Side-chain replacements in a nanobody against a DUF7674 protein

The target is a DUF7674 domain-containing protein from Bacteroidota: MKQLKTWDNYDRSPNSVENSLIMSDLSEEMAKWVEEGDEIDARRLMDTIERYFHEGDLPLTSIIYTDFLVTIMEAKRETRELIKTMMGSETKKNYFKLFNFYRESDS

The starting nanobody, numbered sequentially along its chain, is: QVQLVETGGGLVQPGGSLRLSCAASGFRILLYGLGWARQVPGKGLEWVSYIYALDYSYYQSSVKGRFTISRDNAKSTVYLQMNSLKPEDTAVYYCARLRRRRRRRRNYRGRFYWGQGTQVTVSS

The predicted pose of the binder on its target:
Amino acid sequence: MKQLKTWDNYDRSPNSVENSLIMSDLSEEMAKWVEEGDEIDARRLMDTIERYFHEGDLPLTSIIYTDFLVTIMEAKRETRELIKTMMGSETKKNYFKLFNFYRESDS
Amino acid sequence: QVQLVETGGGLVQPGGSLRLSCAASGFRILLYGLGWARQVPGKGLEWVSYIYALDYSYYQSSVKGRFTISRDNAKSTVYLQMNSLKPEDTAVYYCARLRRRRRRRRNYRGRFYWGQGTQVTVSS
């Protein structure tokens, strides 16, 4: 089983740009897992993201928005819809907020 | 293609102010994190500030309270307002954005798109 960087690898130091790199890498792996039918790893990551939204602070949630959720919104429709079925309630709520923010900013 | 173009650098006395601009093209800045790094003479490249979706902003401790990052989505531009400038703020300032896909570039700096840089000099 391939293990990607998770909350335990989240750098709580002032340099949040390093955490953006980690989150961006995780978003790429999420898409690959879904496209390859590896639902075990995909669901495990989504459970972790759900926990982050329950327990995380503003820096972490901002990075998840920017480097994880936006990437999912830009994925192929089939992949995006399958990932949405794996979202917990807080993740889905935040995805919808970002989606509305995204649409309101689209001129 | 992604382009970042910095302007607004110059020579200023200690205590003065400058506003840097980063004109971005080839992507929608609202959907990306964008920020400023600086190359201080004799030292490596260091992150100064970075703005994320929902307008969360990171600042290195030495500039917090003096610098403000912001963006204007309509103009596709990110700004760094620098107040109370000090000689140690002297550097070349670069605008940067994270690449979302890994490319042939494998080192840390290759994970970002970079502008050409703009010189800020704080001197009496």

Every structure and binding outcome described here comes from computational prediction, not from measurement.

The first mutant carries Y58->Q in the binder's CDR2. In summary, the predicted change is neutral. Tyrosine rests against target N15, whereas glutamine hydrogen-bonds to that residue's backbone. The binder shifts, bringing its L45 against target L4 and moving its Y52 from target T66 toward S62. These exchanges seem to balance, and the starting design remains the parent sequence, the best so far and the basis for the next mutant.

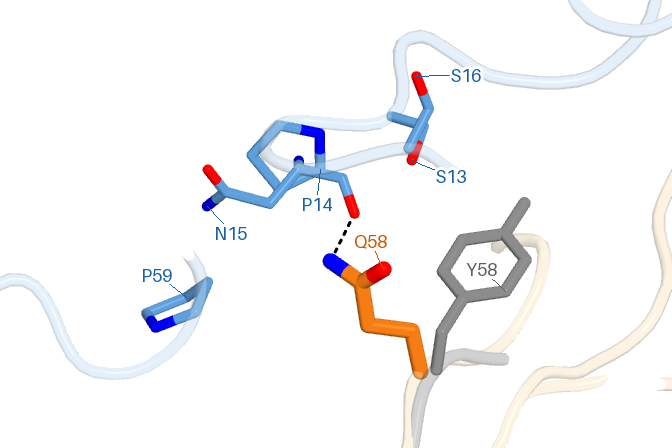
Y58->Q near target P14, N15 and S16, with the old side chain gray, the new one orange and target residues blue. The close-ups each come from a single predicted structure, whose polar contacts are dashed; the discussion ignores those that don't recur across predictions.

The replacement Y58->L puts an aliphatic side chain at the same position. It is flagged as probably leaving predicted affinity unchanged. Leucine lies against target S16 instead of N15. Elsewhere, binder L45 and W114 reach target W7, while binder R28 loses its hold on target Y102. The parent sequence keeps Y58.

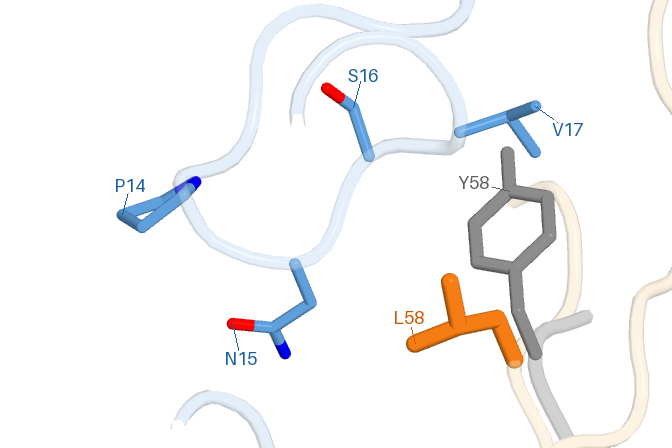
Y58->L beside target N15, S16 and V17.

With Y52->H in CDR2, the binder is predicted to match the parent sequence. Tyrosine hydrogen-bonds to target S16 and S20 and leans on I63 and T66. The smaller histidine still bonds to both serines and touches I63, but loses T66 and the bond to the S16 backbone. Binder A53 gains a backbone hydrogen bond to target S62, perhaps offsetting this and some lost packing elsewhere. Y52 stays.

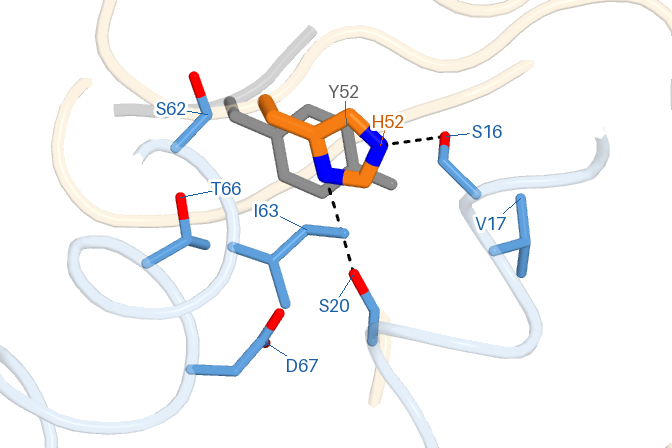
Y52->H among target S16, S20, I63 and T66.

The R101->N mutant, altered in CDR3 and modelled with the target, seems no different as a binder. Arginine only grazes target E28, while asparagine settles against it, and binder L31 picks up target F101. A positive charge appears unnecessary here, despite the nearby acid. The replacement is not adopted.

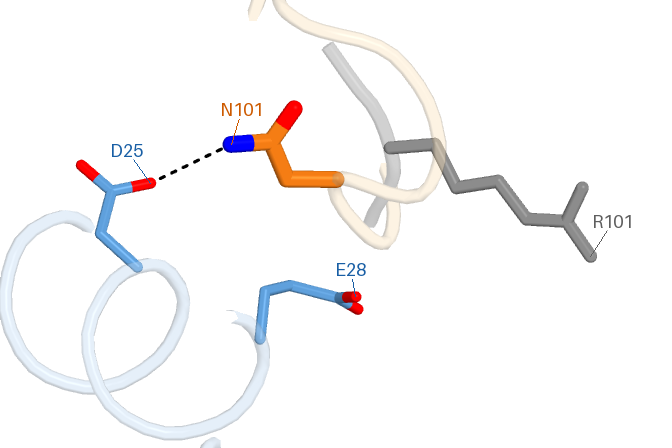
R101->N with target D25 and E28.

For Y52->F in CDR2, predicted binding moves in neither direction. Removing the hydroxyl eliminates the hydrogen bonds to target S16 and S20, but the ring sits against S16, I63 and T66. Together with the histidine result, this suggests that a ring filling the space may matter more than the hydrogen bonds it makes. The parent sequence is unchanged.

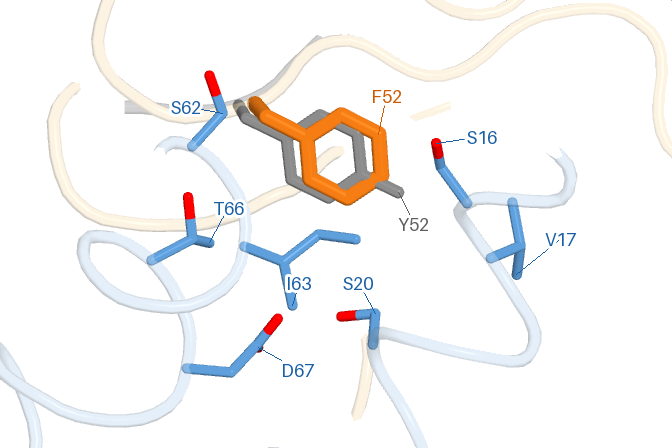
Y52->F among target S16, S20, I63 and T66.

The prediction for R101->I in CDR3 amounts to a large setback. Arginine makes only a glancing contact with target E28, yet the isoleucine mutant cannot be placed reliably on the target, so there are no new contacts to interpret. Since asparagine is tolerated, lost charge is an unlikely cause. A greasy side chain that branches close to the backbone may disturb the loop's shape. R101 stays.

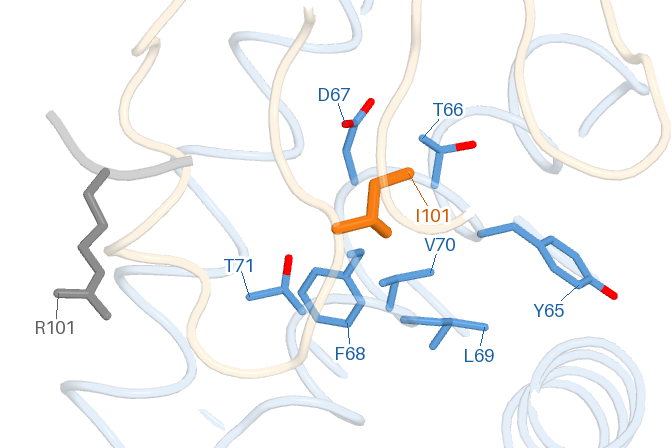
R101->I laid onto the parent's pose, with target residues Y65 through T71.

The replacement A53->V in CDR2 is flagged as a possible gain in predicted affinity. Valine preserves alanine's packing and backbone hydrogen bond with target T66, and its extra methyl groups extend the contact to V70. Binder Y52 and R102 also settle against target S62 and D25 respectively, while binder L30 eases away from target S105. Better coverage of a nonpolar patch on the helix plausibly explains the gain. V53 enters the parent sequence.

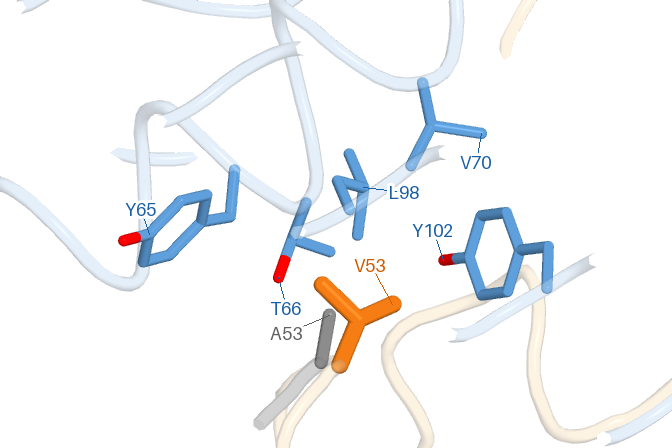
A53->V near target Y65, T66 and V70.

With R111->V in CDR3, the binder is predicted to fall far short of the parent sequence. Arginine does two jobs here, laying its long stem on target L21 and forming a salt bridge with D25. Valine is short and uncharged, and the mutant yields no trustworthy bound arrangement. The site probably needs arginine's reach, its charge or both, so R111 is retained.

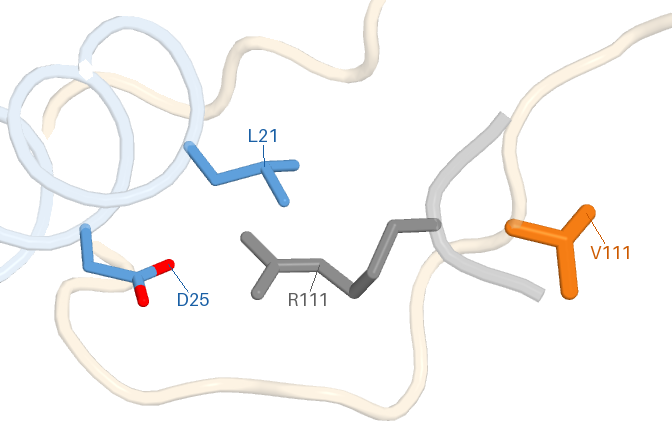
R111->V laid onto the parent's pose, beside target L21 and D25.

The CDR2 mutant Y58->L, now modelled with V53 present, again seems to bind about as well as the parent sequence. Tyrosine touches target P14 in this background, and leucine touches N15 and S16. Binder W47 and Y108 gain contact with target W7, while binder Y52 loses its hydrogen bonds to target S16 and binder L98 leaves target S20. The trade brings no evident benefit, and Y58 stays.

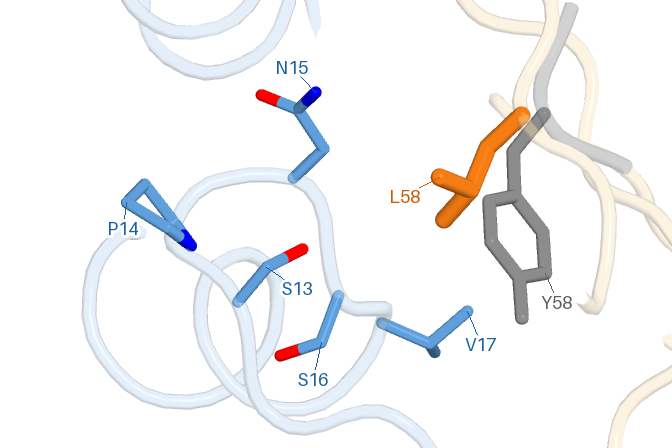
Y58->L alongside target P14, N15 and S16.

For L30->G in CDR1, predicted binding holds level. In the current parent, leucine merely brushes target S105, and glycine has no lasting contact at all. Binder R102 also stops packing against target D25. That a whole side chain can go at no apparent cost suggests a peripheral position, but with nothing gained, L30 remains.

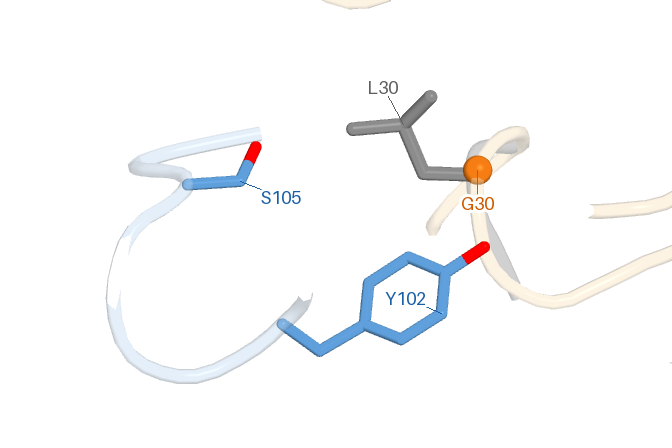
L30->G near target Y102 and S105.

The computed verdict on G33->T in CDR1 is a large setback. Glycine lies just within reach of target T66, and threonine only skims T66 and D67. Binder Y50 gains a hydrogen bond to the backbone of target V17, while binder Y52 loses its bonds to target S16. Other mutants shed those bonds harmlessly, so the contacts do not explain the drop. The binder may need glycine's small size or backbone freedom here, and G33 is kept.

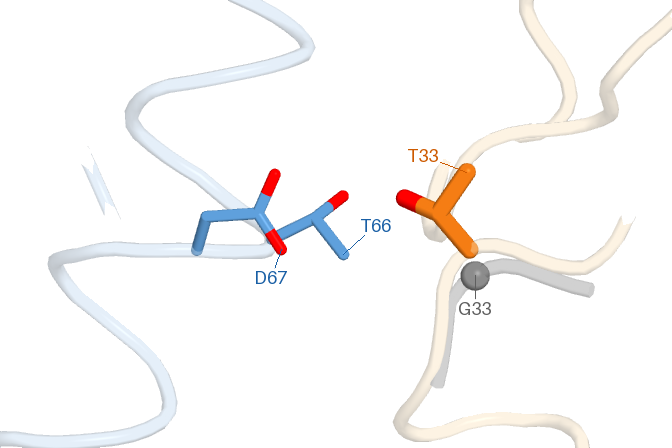
G33->T beside target T66 and D67.

The replacement Y108->I in CDR3 registers as probably having no effect on predicted affinity. Tyrosine lies against target E18 and L21, while isoleucine keeps only L21. The E18 contact therefore looks dispensable, and an aliphatic side chain seems an adequate partner for the target leucine. The parent sequence keeps Y108.

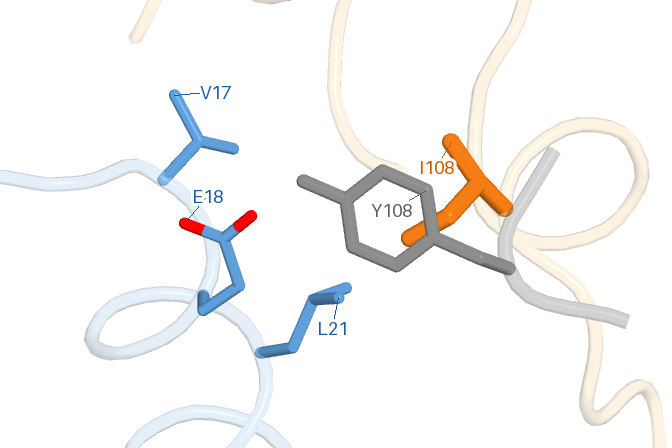
Y108->I with target V17, E18 and L21.

With Y50->W in CDR2, the binder is predicted to outperform the parent sequence. Both rings rest on target V17, and the only added contact is between binder Y58 and target S16. Tryptophan's broader face may cover the nonpolar valine more fully, although such similar contacts leave the reason uncertain. W50 joins V53 in the parent sequence.

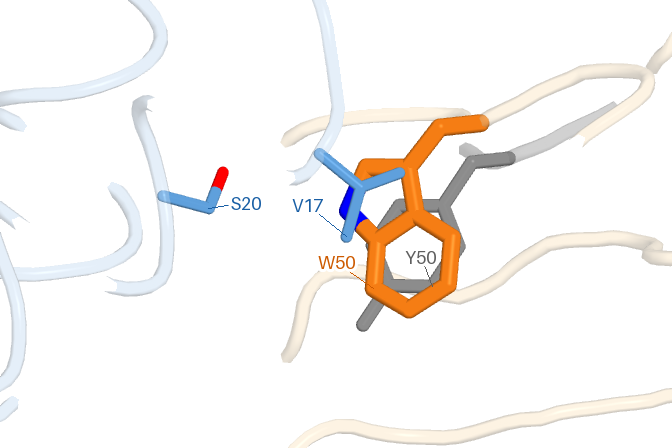
Y50->W beside target V17 and S20.

Modelled in the complex, the CDR2 mutant Y58->W appears neither stronger nor weaker as a binder. Tyrosine now contacts target S16, and tryptophan spreads across P14, N15 and S16. Touching more of the target does not necessarily help, perhaps because this largely polar stretch offers little hydrophobic surface to bury. The replacement is set aside.

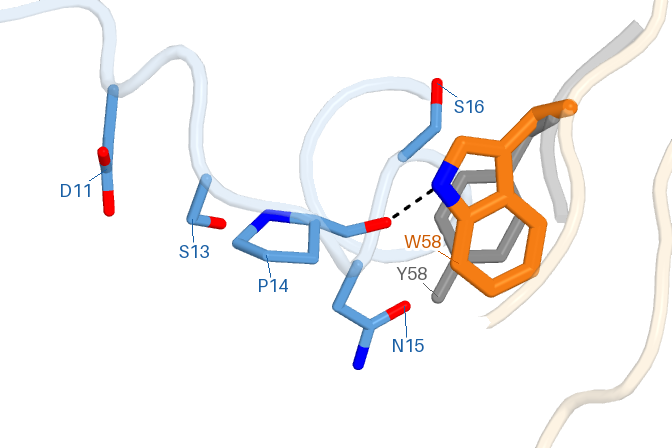
Y58->W alongside target P14, N15 and S16.

For G33->K in CDR1, the direction of predicted binding is steeply downward. Where glycine scarcely meets target T66, lysine introduces a long, charged chain, and no dependable model of the complex emerges. Threonine and lysine differ greatly in chemistry yet both fare badly, which points to a constraint on space or backbone shape. G33 stays.

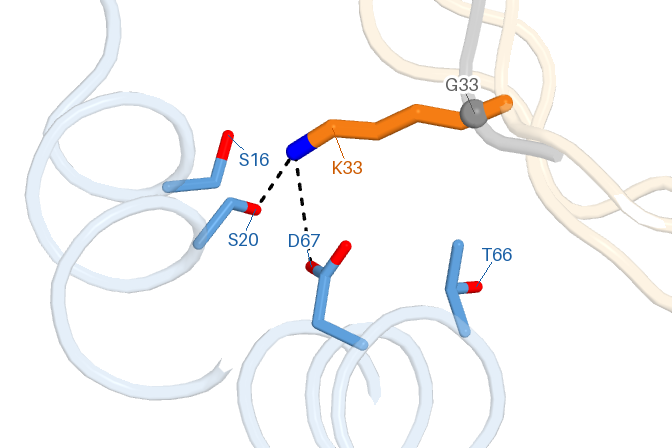
G33->K laid onto the parent's pose, with target S16, S20, T66 and D67.

The prediction for L54->F in CDR2 is an improvement. Leucine contacts target Y65 and F101, and phenylalanine keeps both while reaching target K97 and L98. Binder L31 also gains target M73, and binder V53 gains target F101. The larger, flat ring probably fits well among these aromatic and aliphatic groups, including the hydrocarbon stem of the lysine. F54 is carried forward with W50 and V53.

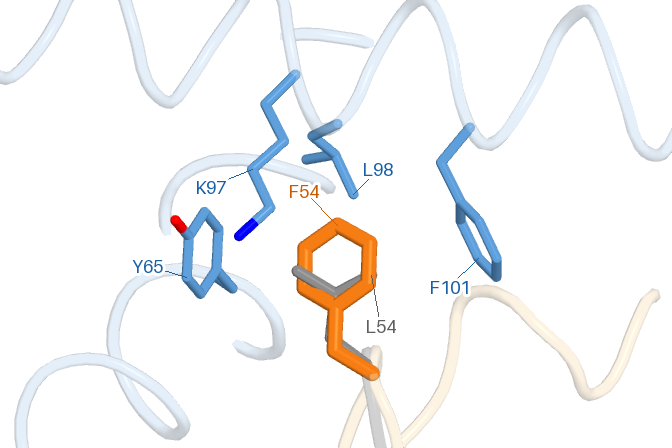
L54->F among target Y65, K97, L98 and F101.

With W50->Y restoring the original CDR2 residue, the binder is expected to perform on a par with the parent sequence. Either ring sits against target V17. Tryptophan's earlier advantage does not show with F54 present, so it may depend on the surrounding sequence, though the contacts do not reveal how. W50 is retained.

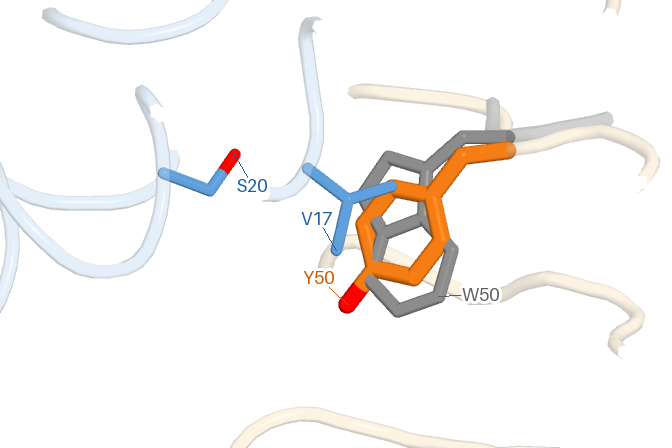
W50->Y beside target V17 and S20.

The best design overall combines Y50->W, A53->V and L54->F, all in CDR2. It is predicted to be a far better binder than the starting nanobody, and its interface is modelled with confidence.

Its sequence is: QVQLVETGGGLVQPGGSLRLSCAASGFRILLYGLGWARQVPGKGLEWVSWIYVFDYSYYQSSVKGRFTISRDNAKSTVYLQMNSLKPEDTAVYYCARLRRRRRRRRNYRGRFYWGQGTQVTVSS

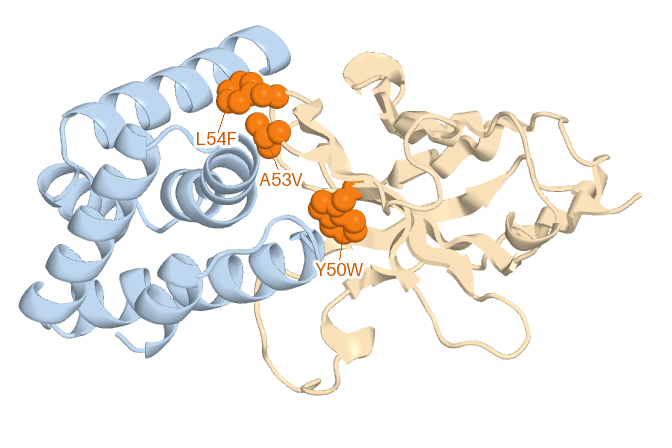
The final complex, with the target pale blue, the binder pale orange and the replaced side chains W50, V53 and F54 as orange spheres.

Against this target, the predictions favor fuller hydrophobic packing from CDR2. Binder position 53 benefits from a compact nonpolar valine that preserves the backbone hydrogen bond to target T66, and position 54 from an aromatic ring against target Y65, K97, L98 and F101. Binder position 50 suits an aromatic residue over target V17, with tryptophan's edge over tyrosine less certain. At binder position 52, tyrosine, histidine and phenylalanine all serve beside target S16 and I63.

The predictions also favor keeping CDR3 arginines opposite the target's acids. The evidence is strongest for binder R111, which spans target L21 and D25. In the final model, binder R100 pairs with target E74 and binder R102 with target D25 and E28, while binder L98 and F112 cover target L21, although no mutant tests these binder residues.

Binder positions 30, 58 and 108 accept the replacements tried without predicted gain. The changes to avoid are adding a side chain at binder G33, putting isoleucine at position 101, where polar arginine and asparagine both serve, and trading R111 for a short nonpolar residue. G33 and R101 hardly contact the target, so a lack of contacts does not by itself make a position safe to change.